How does a binder grip a surface where oily side chains lie among charges and exposed backbone? It has to cover the nonpolar parts without burying polar groups unpaired. That is the problem this site on a bacterial MbtH domain-containing protein poses for a nanobody.

Target: MSWGDETTVFDVVINHEEQYSIWPSYKPIPEGWRAVGRQGPKAECLAYIDEVWTDMRPLSLRRAMEAREAGGDAPAAQ

Starting nanobody: QVQLAESGGGLVQPGGSLRLSCSASGGIFINFRGGWYRQAPGKQRELVASIVGLLIELTNYADSVKGRFTISRDNVEKRVYLEMNNLKPEDTAVYYCNARAGRRDYWGQGTQVTVSS

Folding the sequences together gives this model.
């Protein structure tokens, strides 16, 4: 199945780990994902994701690493 | 420091198979938008295969490899693969893994694939 048709409209969707994907706009969004409010052709949705998803680590990993660093005195991530 | 690492290249006879693997160091997760490109000496680098999307998977292939090559990924292991079957001398090239994150393209150093008797 070709979802890359120039006429297909996609939603940009996000999950609880702040990871993004695209999803055909005519289908219900699956559990665990929500629309961010951006729609369009595949290329436009991917360009939007390029702009906004700059740290691709899952949120839980980011929080764990930030908590370790905020614990204070780790010398230089040495 | 963020780098992509390819493995699985080598010398193979015509009709043979290879599997290339790509992983990221330094926290890049290549699961969303990854791909394989190749460049033969004196030729332009060309797209071989791409994969995009976490929730839905969209794949694309160069016409010259359709039916012989398969891109796939393992979201648990954070790897992207290229299964290459029925290899031909024309497939000889350096193969590069690519990922796109934050409007940046990341590239590996490449792995040589040589198809020769």
């Amino acid at each position: 199945m070709s979802w890359g048709d120039e006429t297909t409209v996609f939603d940009v969707v996000i999950n609880h780990e702040e990871q993004y994907s695209i999803w055909p706009s005519y289908k219900p969004i699956p559990e665990g994902w929500r629309a961010v409010g951006r729609q369009g052709p595949k290329a436009e949705c991917l360009a939007y994701i390029d702009e906004v998803w700059t740290d691709m680590r899952p949120l839980s990993l980011r929080r764990a690493m930030e908590a370790r660093e905020a614990g204070g005195d780790a010398p230089a991530a040495q | 420091q963020v780098q992509l690492a390819e493995s699985g290249g080598g010398l193979v006879q015509p009709g043979g198979s290879l599997r290339l693997s790509c992983s990221a160091s330094g926290g890049i997760f290549i699961n969303f938008r990854g791909g394989w490109y190749r460049q033969a000496p004196g030729k332009q680098r060309e797209l071989v295969a791409s994969i995009v999307g976490l929730l839905i998977e969209l794949t694309n292939y160069a016409d010259s490899v359709k039916g012989r090559f398969t891109i796939s990924r393992d979201n648990v292991e954070k790897r992207v693969y290229l299964e290459m079957n029925n290899l031909k001398p024309e497939d000889t090239a350096v193969y590069y893994c690519n990922a796109r994150a934050g409007r940046r393209d990341y590239w590996g150093q490449g792995t040589q694939v040589t198809v020769s008797s």

All structures and outcomes here express a prediction model's view of the interface, and none is a laboratory measurement. Numbering is sequential along each chain, not by an antibody scheme. Substitutions are always in the binder, and each design is compared with the parent, the best design so far.

## Design 1

Q: In CDR1, Phe32 rests on target Leu46, Ile49, Trp53 and Met56. In CDR2, Leu54 touches target Gln19 and Trp33 and makes a backbone hydrogen bond to Ser21. What if both become Ile?

A: The pair is predicted to be harmful, and no reliable pose emerges. Ile is nonpolar too, so shape may matter at one or both positions.

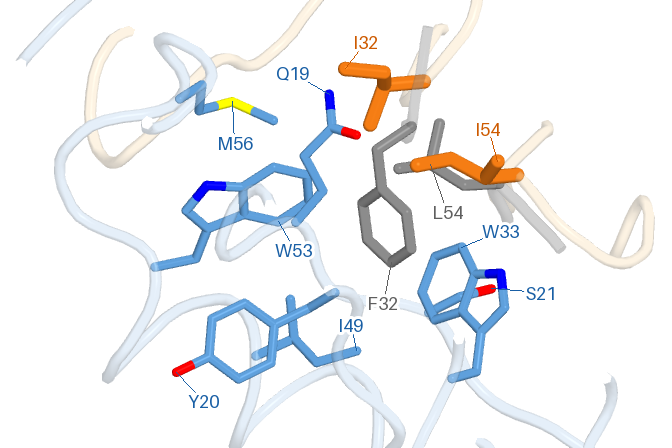
Phe32 to Ile and Leu54 to Ile near target Gln19, Trp33 and Trp53, with old side chains gray, new ones orange and target residues blue. Throughout, dashed lines are the polar contacts of just the one model drawn; a bond that most other predictions lack is treated as absent in the text.

## Design 2

Q: Binder Leu55 also hydrogen-bonds to target Ser21 through backbone, and lies against Trp23, Pro30 and Trp33. What follows from Leu54 to Gly with Leu55 to Gly?

A: This is predicted to be very harmful, leaving the placement uncertain. Two glycines probably both remove packing and loosen the loop.

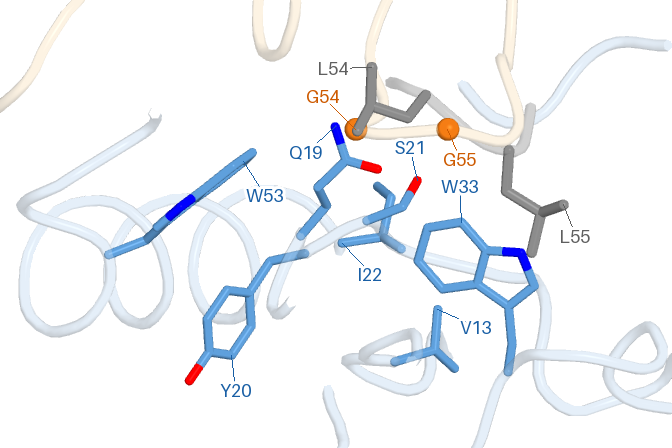
Leu54 to Gly and Leu55 to Gly near target Gln19, Ser21 and Trp33.

## Design 3

Q: Gly53 in CDR2 only grazes target Ser21. How does Gly53 to Lys fare alongside Phe32 to Leu?

A: Together they are predicted to be harmful, with no dependable pose. Lys may crowd the target's strand, or Leu may underfill the space the ring occupied.

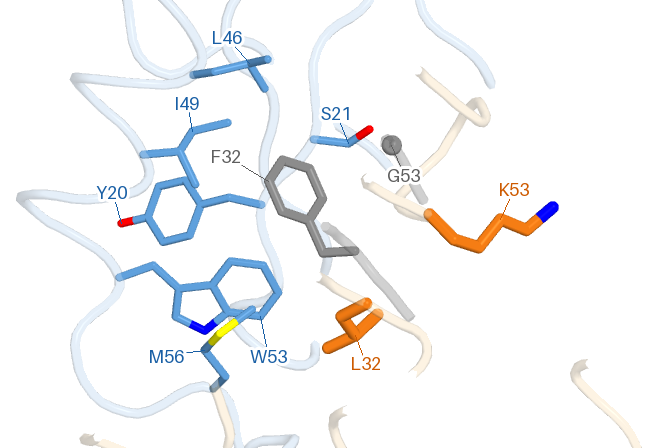
Phe32 to Leu and Gly53 to Lys near target Ser21, Leu46 and Trp53.

## Design 4

Q: Arg103 in CDR3 leans on target Asp50. What about Arg103 to Tyr with Leu55 to Thr?

A: The combination is predicted to be harmful, and the model cannot settle on a pose. Thr offers the target's tryptophans less nonpolar surface, and Tyr removes a positive charge near an acid. Either could matter.

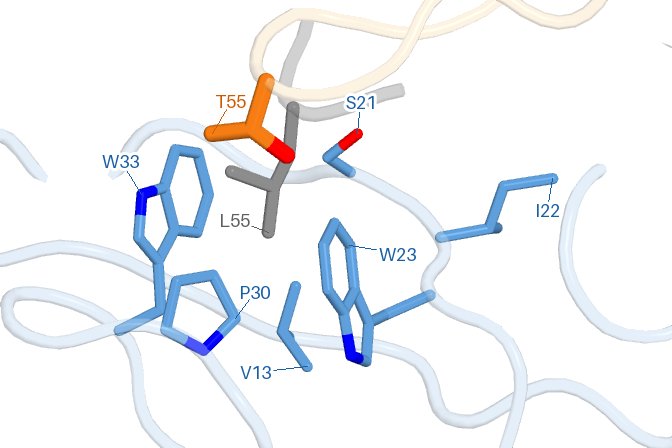
Leu55 to Thr near target Trp23, Pro30 and Trp33.

## Design 5

Q: What if the same positions lose their side chains, through Leu55 to Gly and Arg103 to Gly?

A: This too is predicted to be harmful, without a trustworthy pose. Lost Leu55 packing is a plausible thread shared with designs 2 and 4, though it is never tested alone.

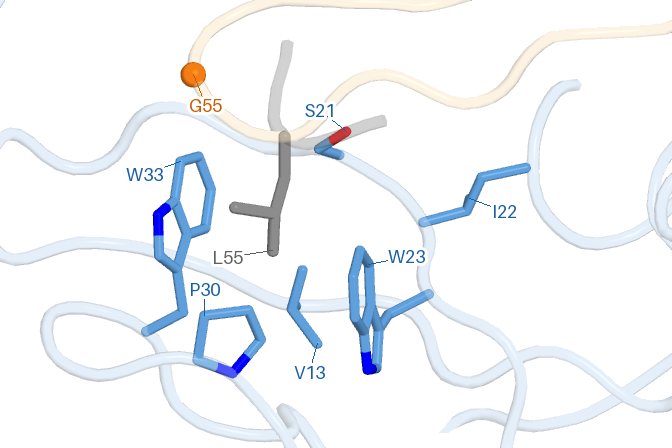
Leu55 to Gly near target Ser21, Trp23 and Trp33.

## Design 6

Q: Ala101 in CDR3 touches only target Met56. What does Ala101 to Phe do?

A: It is predicted to be helpful, and this design becomes the parent. The ring spans target Trp53, Thr54, Asp55 and Met56, probably covering surface that a methyl group leaves bare. Binder Val2 gains contact with Met56 as Phe32 loses it.

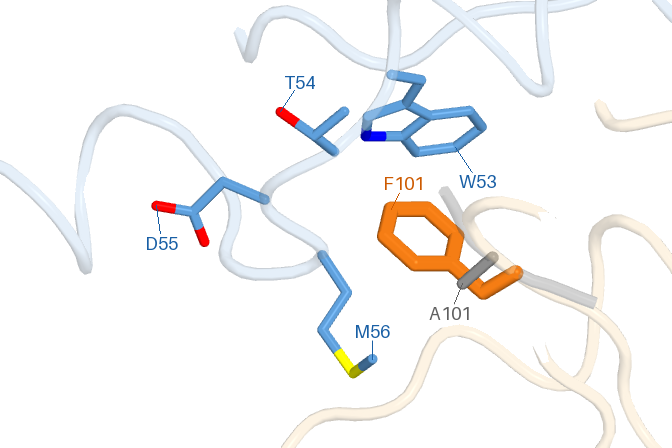
Ala101 to Phe beside target Trp53, Thr54, Asp55 and Met56.

## Design 7

Q: Arg33 in CDR1 lies on target Leu46 and forms a salt bridge with Asp50. How do Arg33 to Lys and Leu55 to Ile fare together?

A: They are predicted to be harmful. Lys33 scarcely reaches Asp50, Ile55 keeps the packing but not the hydrogen bond, and binder Ile56 leaves target Ile22. These small losses may add up.

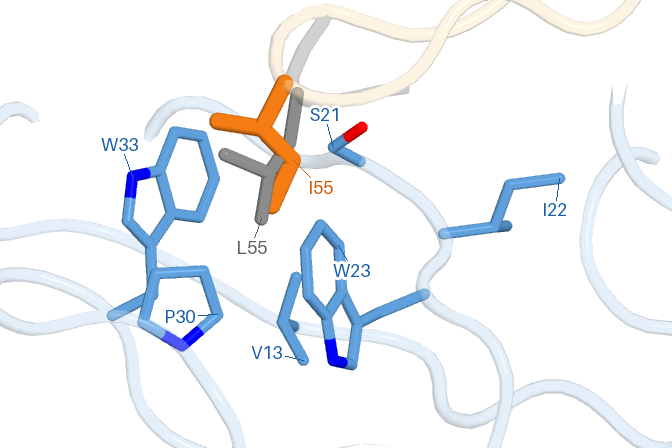
Leu55 to Ile near target Ser21, Trp23, Pro30 and Trp33.

## Design 8

Q: Gly102 in CDR3 brushes target Asp50 and Trp53. What happens with Gly102 to Leu?

A: This single substitution is predicted to be harmful, and the pose becomes uncertain. The loop may need glycine's flexibility or small size.

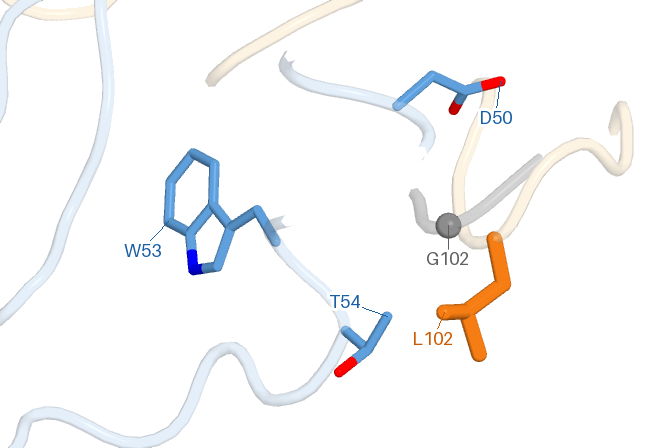
Gly102 to Leu near target Asp50, Trp53 and Thr54.

## Design 9

Q: Binder Gly26 has no lasting target contact, while Arg100 forms a salt bridge with target Asp50. What if both become Asn?

A: The result is predicted to be harmful. Neither Asn holds a contact, binder Arg103 leaves Asp50, and Val2 leaves target Met56. Less positive charge near Asp50 may contribute, as may altered loop shape.

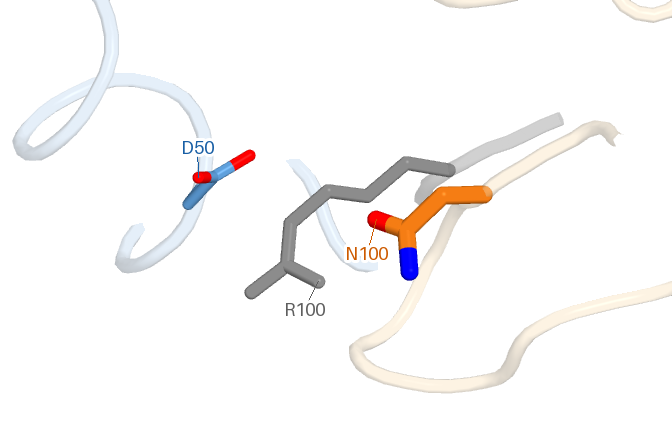
Arg100 to Asn near target Asp50.

## Design 10

Q: Leu58 in CDR2 sits against target Trp3, Phe10 and Lys42. What is the effect of Leu58 to Arg?

A: It is predicted to be harmful. Arg forms a salt bridge with target Asp5 but abandons the old contacts, and binder Ile56 loses target Ile22. An exposed ion pair apparently cannot repay that packing.

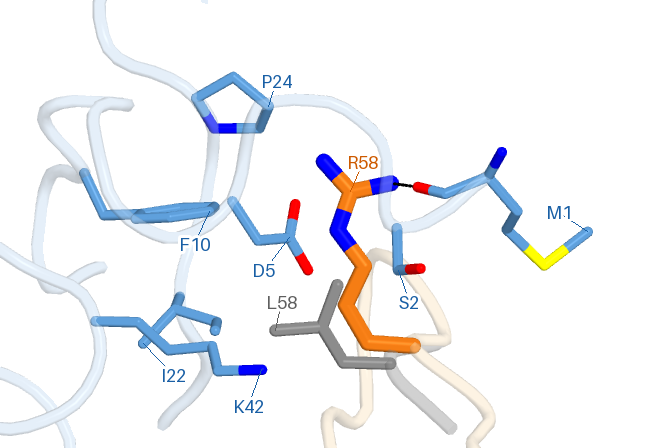
Leu58 to Arg near target Asp5, Phe10 and Lys42.

## Design 11

Q: In CDR1, Ile28 touches target Met56, and Asn31 has no steady partner. What comes of Ile28 to Trp with Asn31 to Phe?

A: The pair is predicted to be helpful, and both carry forward. Trp28 covers target Met56, Arg57 and Leu61, while Phe31 finds no steady partner. Binder Phe29 gains Met56, Ile30 gains target Trp53, and Val2 loses Met56. The broad indole is the likelier contributor, though Phe31 could reshape the loop.

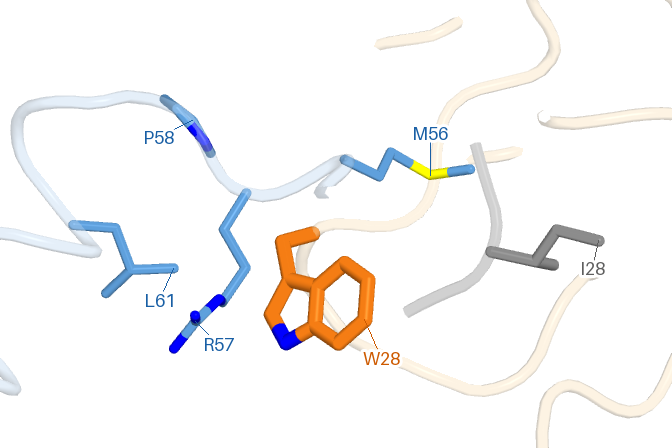
Ile28 to Trp near target Met56, Arg57 and Leu61, with the old binder laid onto the new pose.

## Design 12

Q: Binder Phe29 touches target Met56, and Arg103 now pairs with target Glu51. What about Phe29 to His and Arg103 to Lys?

A: These are predicted to be harmless, but the parent stays. His still meets Met56, and Lys keeps the salt bridge while also touching Asp50. Retaining a ring and a charge seems sufficient.

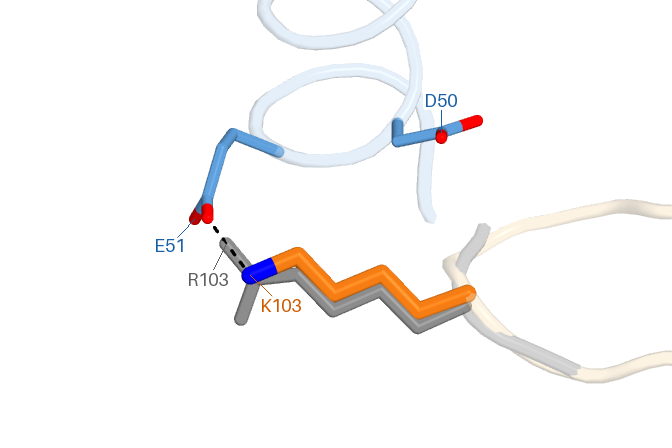
Arg103 to Lys beside target Asp50 and Glu51.

## Design 13

Q: Binder Ile56 rests on target Ile22, Trp23 and Pro24. How does Ile56 to Met fare with Leu55 to Ile?

A: The design is predicted to be harmless and is not adopted. Ile55 again packs without the hydrogen bond, and Met56 of the binder keeps target Trp23 and Pro24. Similar nonpolar bulk appears adequate here.

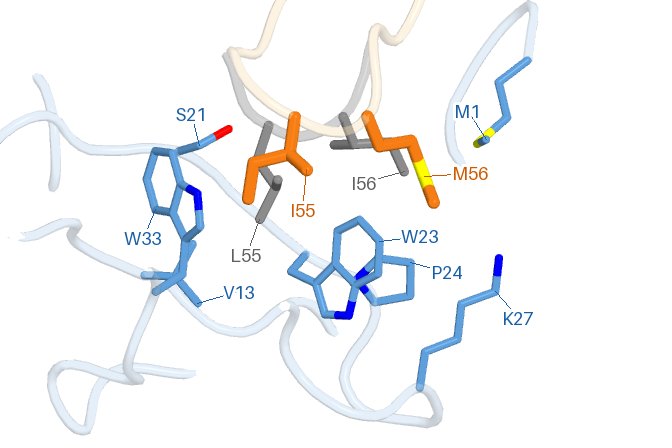
Leu55 to Ile and Ile56 to Met near target Ser21, Trp23 and Pro24.

## Design 14

Q: Binder Phe101 covers target Trp53 through Met56. What does Phe101 to Trp change?

A: The swap is predicted to be harmless, with no gain, so Phe stays. Trp touches the same residues, suggesting that one ring suffices. Binder Arg100 loses its Asp50 salt bridge with no evident net cost.

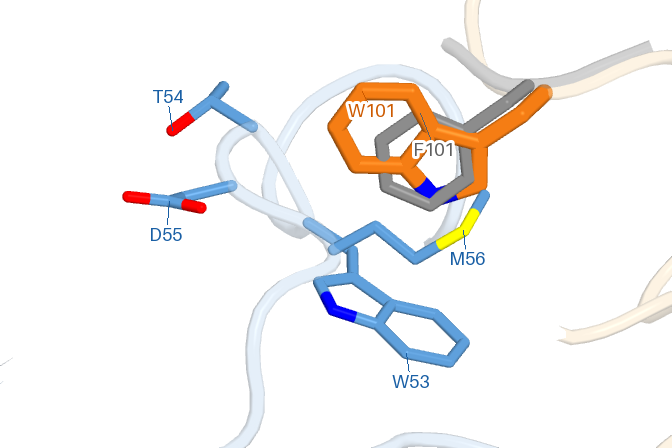
Phe101 to Trp beside target Trp53, Thr54, Asp55 and Met56.

## Design 15

Q: Binder Ile30 lies on target Trp53 and Met56. What follows from Ile30 to Trp with Phe101 to Asn?

A: This is predicted to be harmful. Trp30 only skims target Gln19 and Met56, Asn101 keeps just Met56, and neighboring contacts shift. Both positions lose target Trp53, a likely cost.

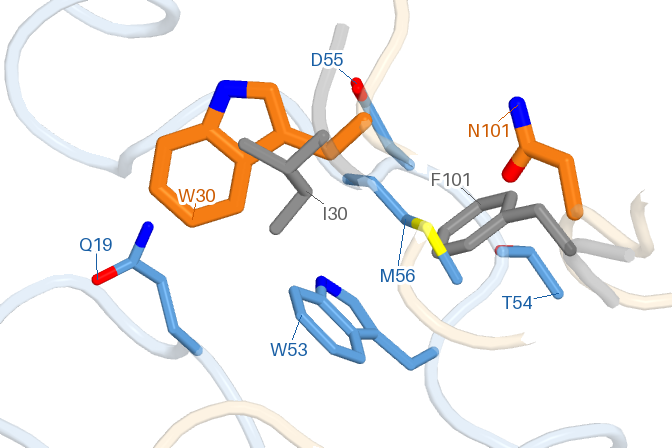
Ile30 to Trp and Phe101 to Asn near target Gln19, Trp53 and Met56.

## Design 16

Q: Binder Trp28 covers target Met56, Arg57 and Leu61, and Gly102 still brushes Asp50 and Trp53. What about Trp28 to Asp with Gly102 to Pro?

A: The two are predicted to be harmful. Asp28 keeps only Leu61, Pro102 touches target Thr54, and binder Arg33 leaves target Leu46. Lost ring coverage or a stiffened CDR3 could explain it.

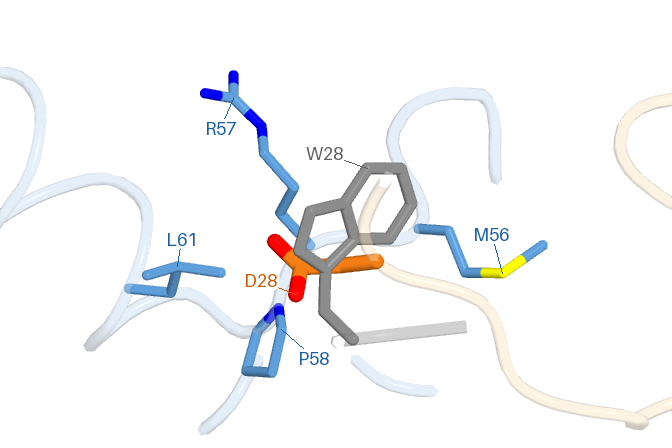
Trp28 to Asp near target Met56, Arg57, Pro58 and Leu61.

## Design 17

Q: Binder Arg33 meets target Leu46 and Asp50, while Tyr106 in CDR3 has no stable contact. How do Arg33 to Lys and Tyr106 to Trp fare?

A: They are predicted to be helpful and enter the parent. Lys33 loses Leu46 but, unlike in design 7, keeps the salt bridge; binder Arg100 loses its own. Trp106 reaches target Met56, and binder Trp28 adds target Pro58. Extra aromatic packing is a plausible reason, but neither substitution is isolated.

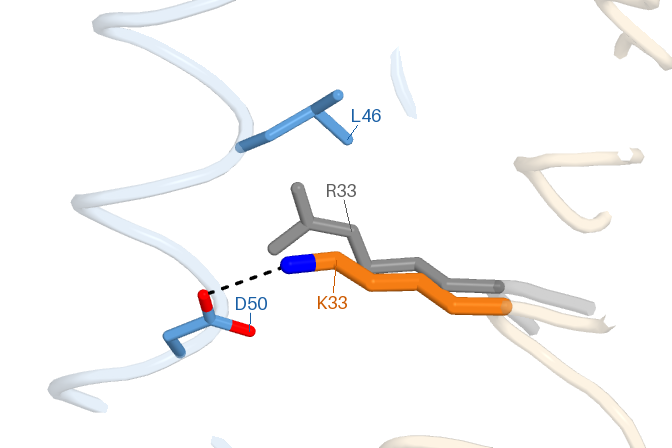
Arg33 to Lys near target Leu46 and Asp50.

## Design 18

Q: Binder Lys33 pairs with target Asp50, and Phe101 spans target Trp53 through Met56. What happens with Lys33 to Arg and Phe101 to Gln?

A: This is predicted to be very harmful. Arg33 keeps the bridge and regains target Leu46, but Gln101 retains only Met56, which binder Phe29 and Trp106 both leave. Earlier parents carry Arg33, so the missing ring is the stronger suspect.

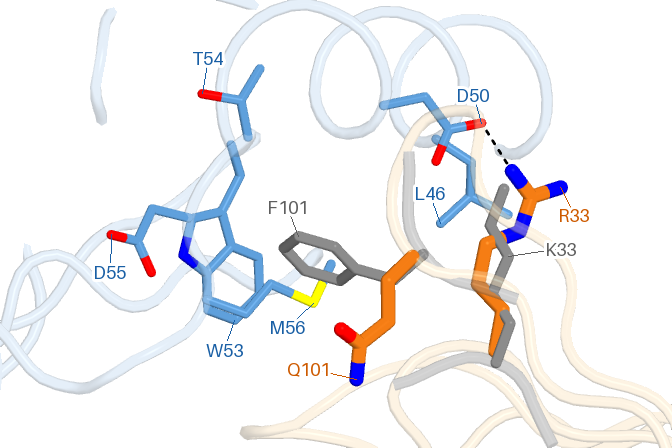
Lys33 to Arg and Phe101 to Gln near target Asp50, Trp53 and Met56.

## Design 19

Q: Binder Phe32 rests on target Leu46, Ile49 and Trp53, and Leu54 on Gln19 and Trp33, with its hydrogen bond to Ser21. What about Phe32 to Met and Leu54 to Arg?

A: The pair is predicted to be very harmful. Met32 keeps only Trp53, and Arg54 makes glancing contacts without the hydrogen bond. Binder Trp28 loses target Pro58, and Leu58 loses target Phe10. Two anchors probably loosen at once.

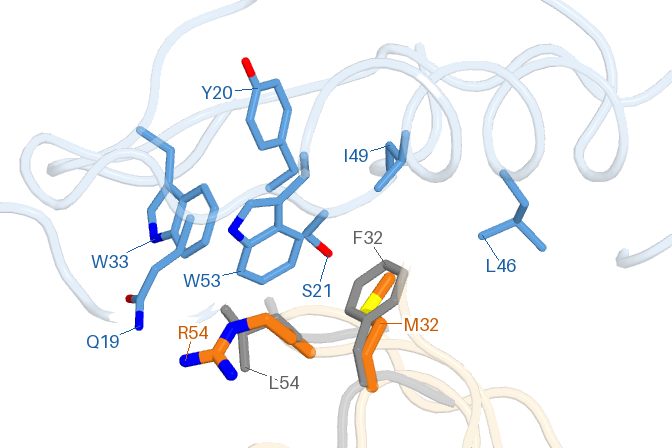
Phe32 to Met and Leu54 to Arg near target Ser21, Trp33, Leu46 and Trp53.

## What this target wants

The best overall is design 17, which carries Ile28 to Trp, Asn31 to Phe, Arg33 to Lys, Ala101 to Phe and Tyr106 to Trp. It is predicted to be a large improvement on the start, with a confidently modelled interface.

Its sequence: QVQLAESGGGLVQPGGSLRLSCSASGGWFIFFKGGWYRQAPGKQRELVASIVGLLIELTNYADSVKGRFTISRDNVEKRVYLEMNNLKPEDTAVYYCNARFGRRDWWGQGTQVTVSS

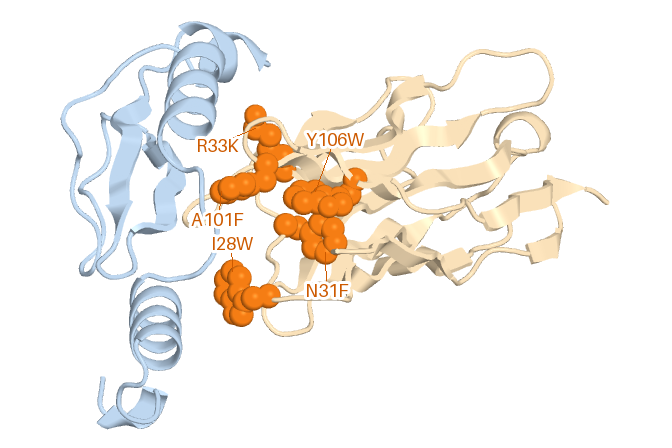
The whole final complex, target pale blue and binder pale orange, with side chains that differ from the start as orange spheres.

The predictions favor aromatic cover over the target's stretch from Trp53 to Leu61. The clearest case is Phe or Trp at binder position 101, supported by Trp28, Phe29, Ile30 and Trp106 around target Met56.

They also favor keeping binder Phe32 against target Leu46, Ile49 and Trp53, and Leu54 along the target strand at Ser21, though these positions are only changed in pairs. Binder positions 55, 56 and 58 suit sizeable nonpolar side chains, and position 33 suits a positive charge that reaches target Asp50.

The predictions argue against stripping the CDR2 leucines, putting polar side chains at 101, replacing Gly102, or trading Leu58's packing for a salt bridge.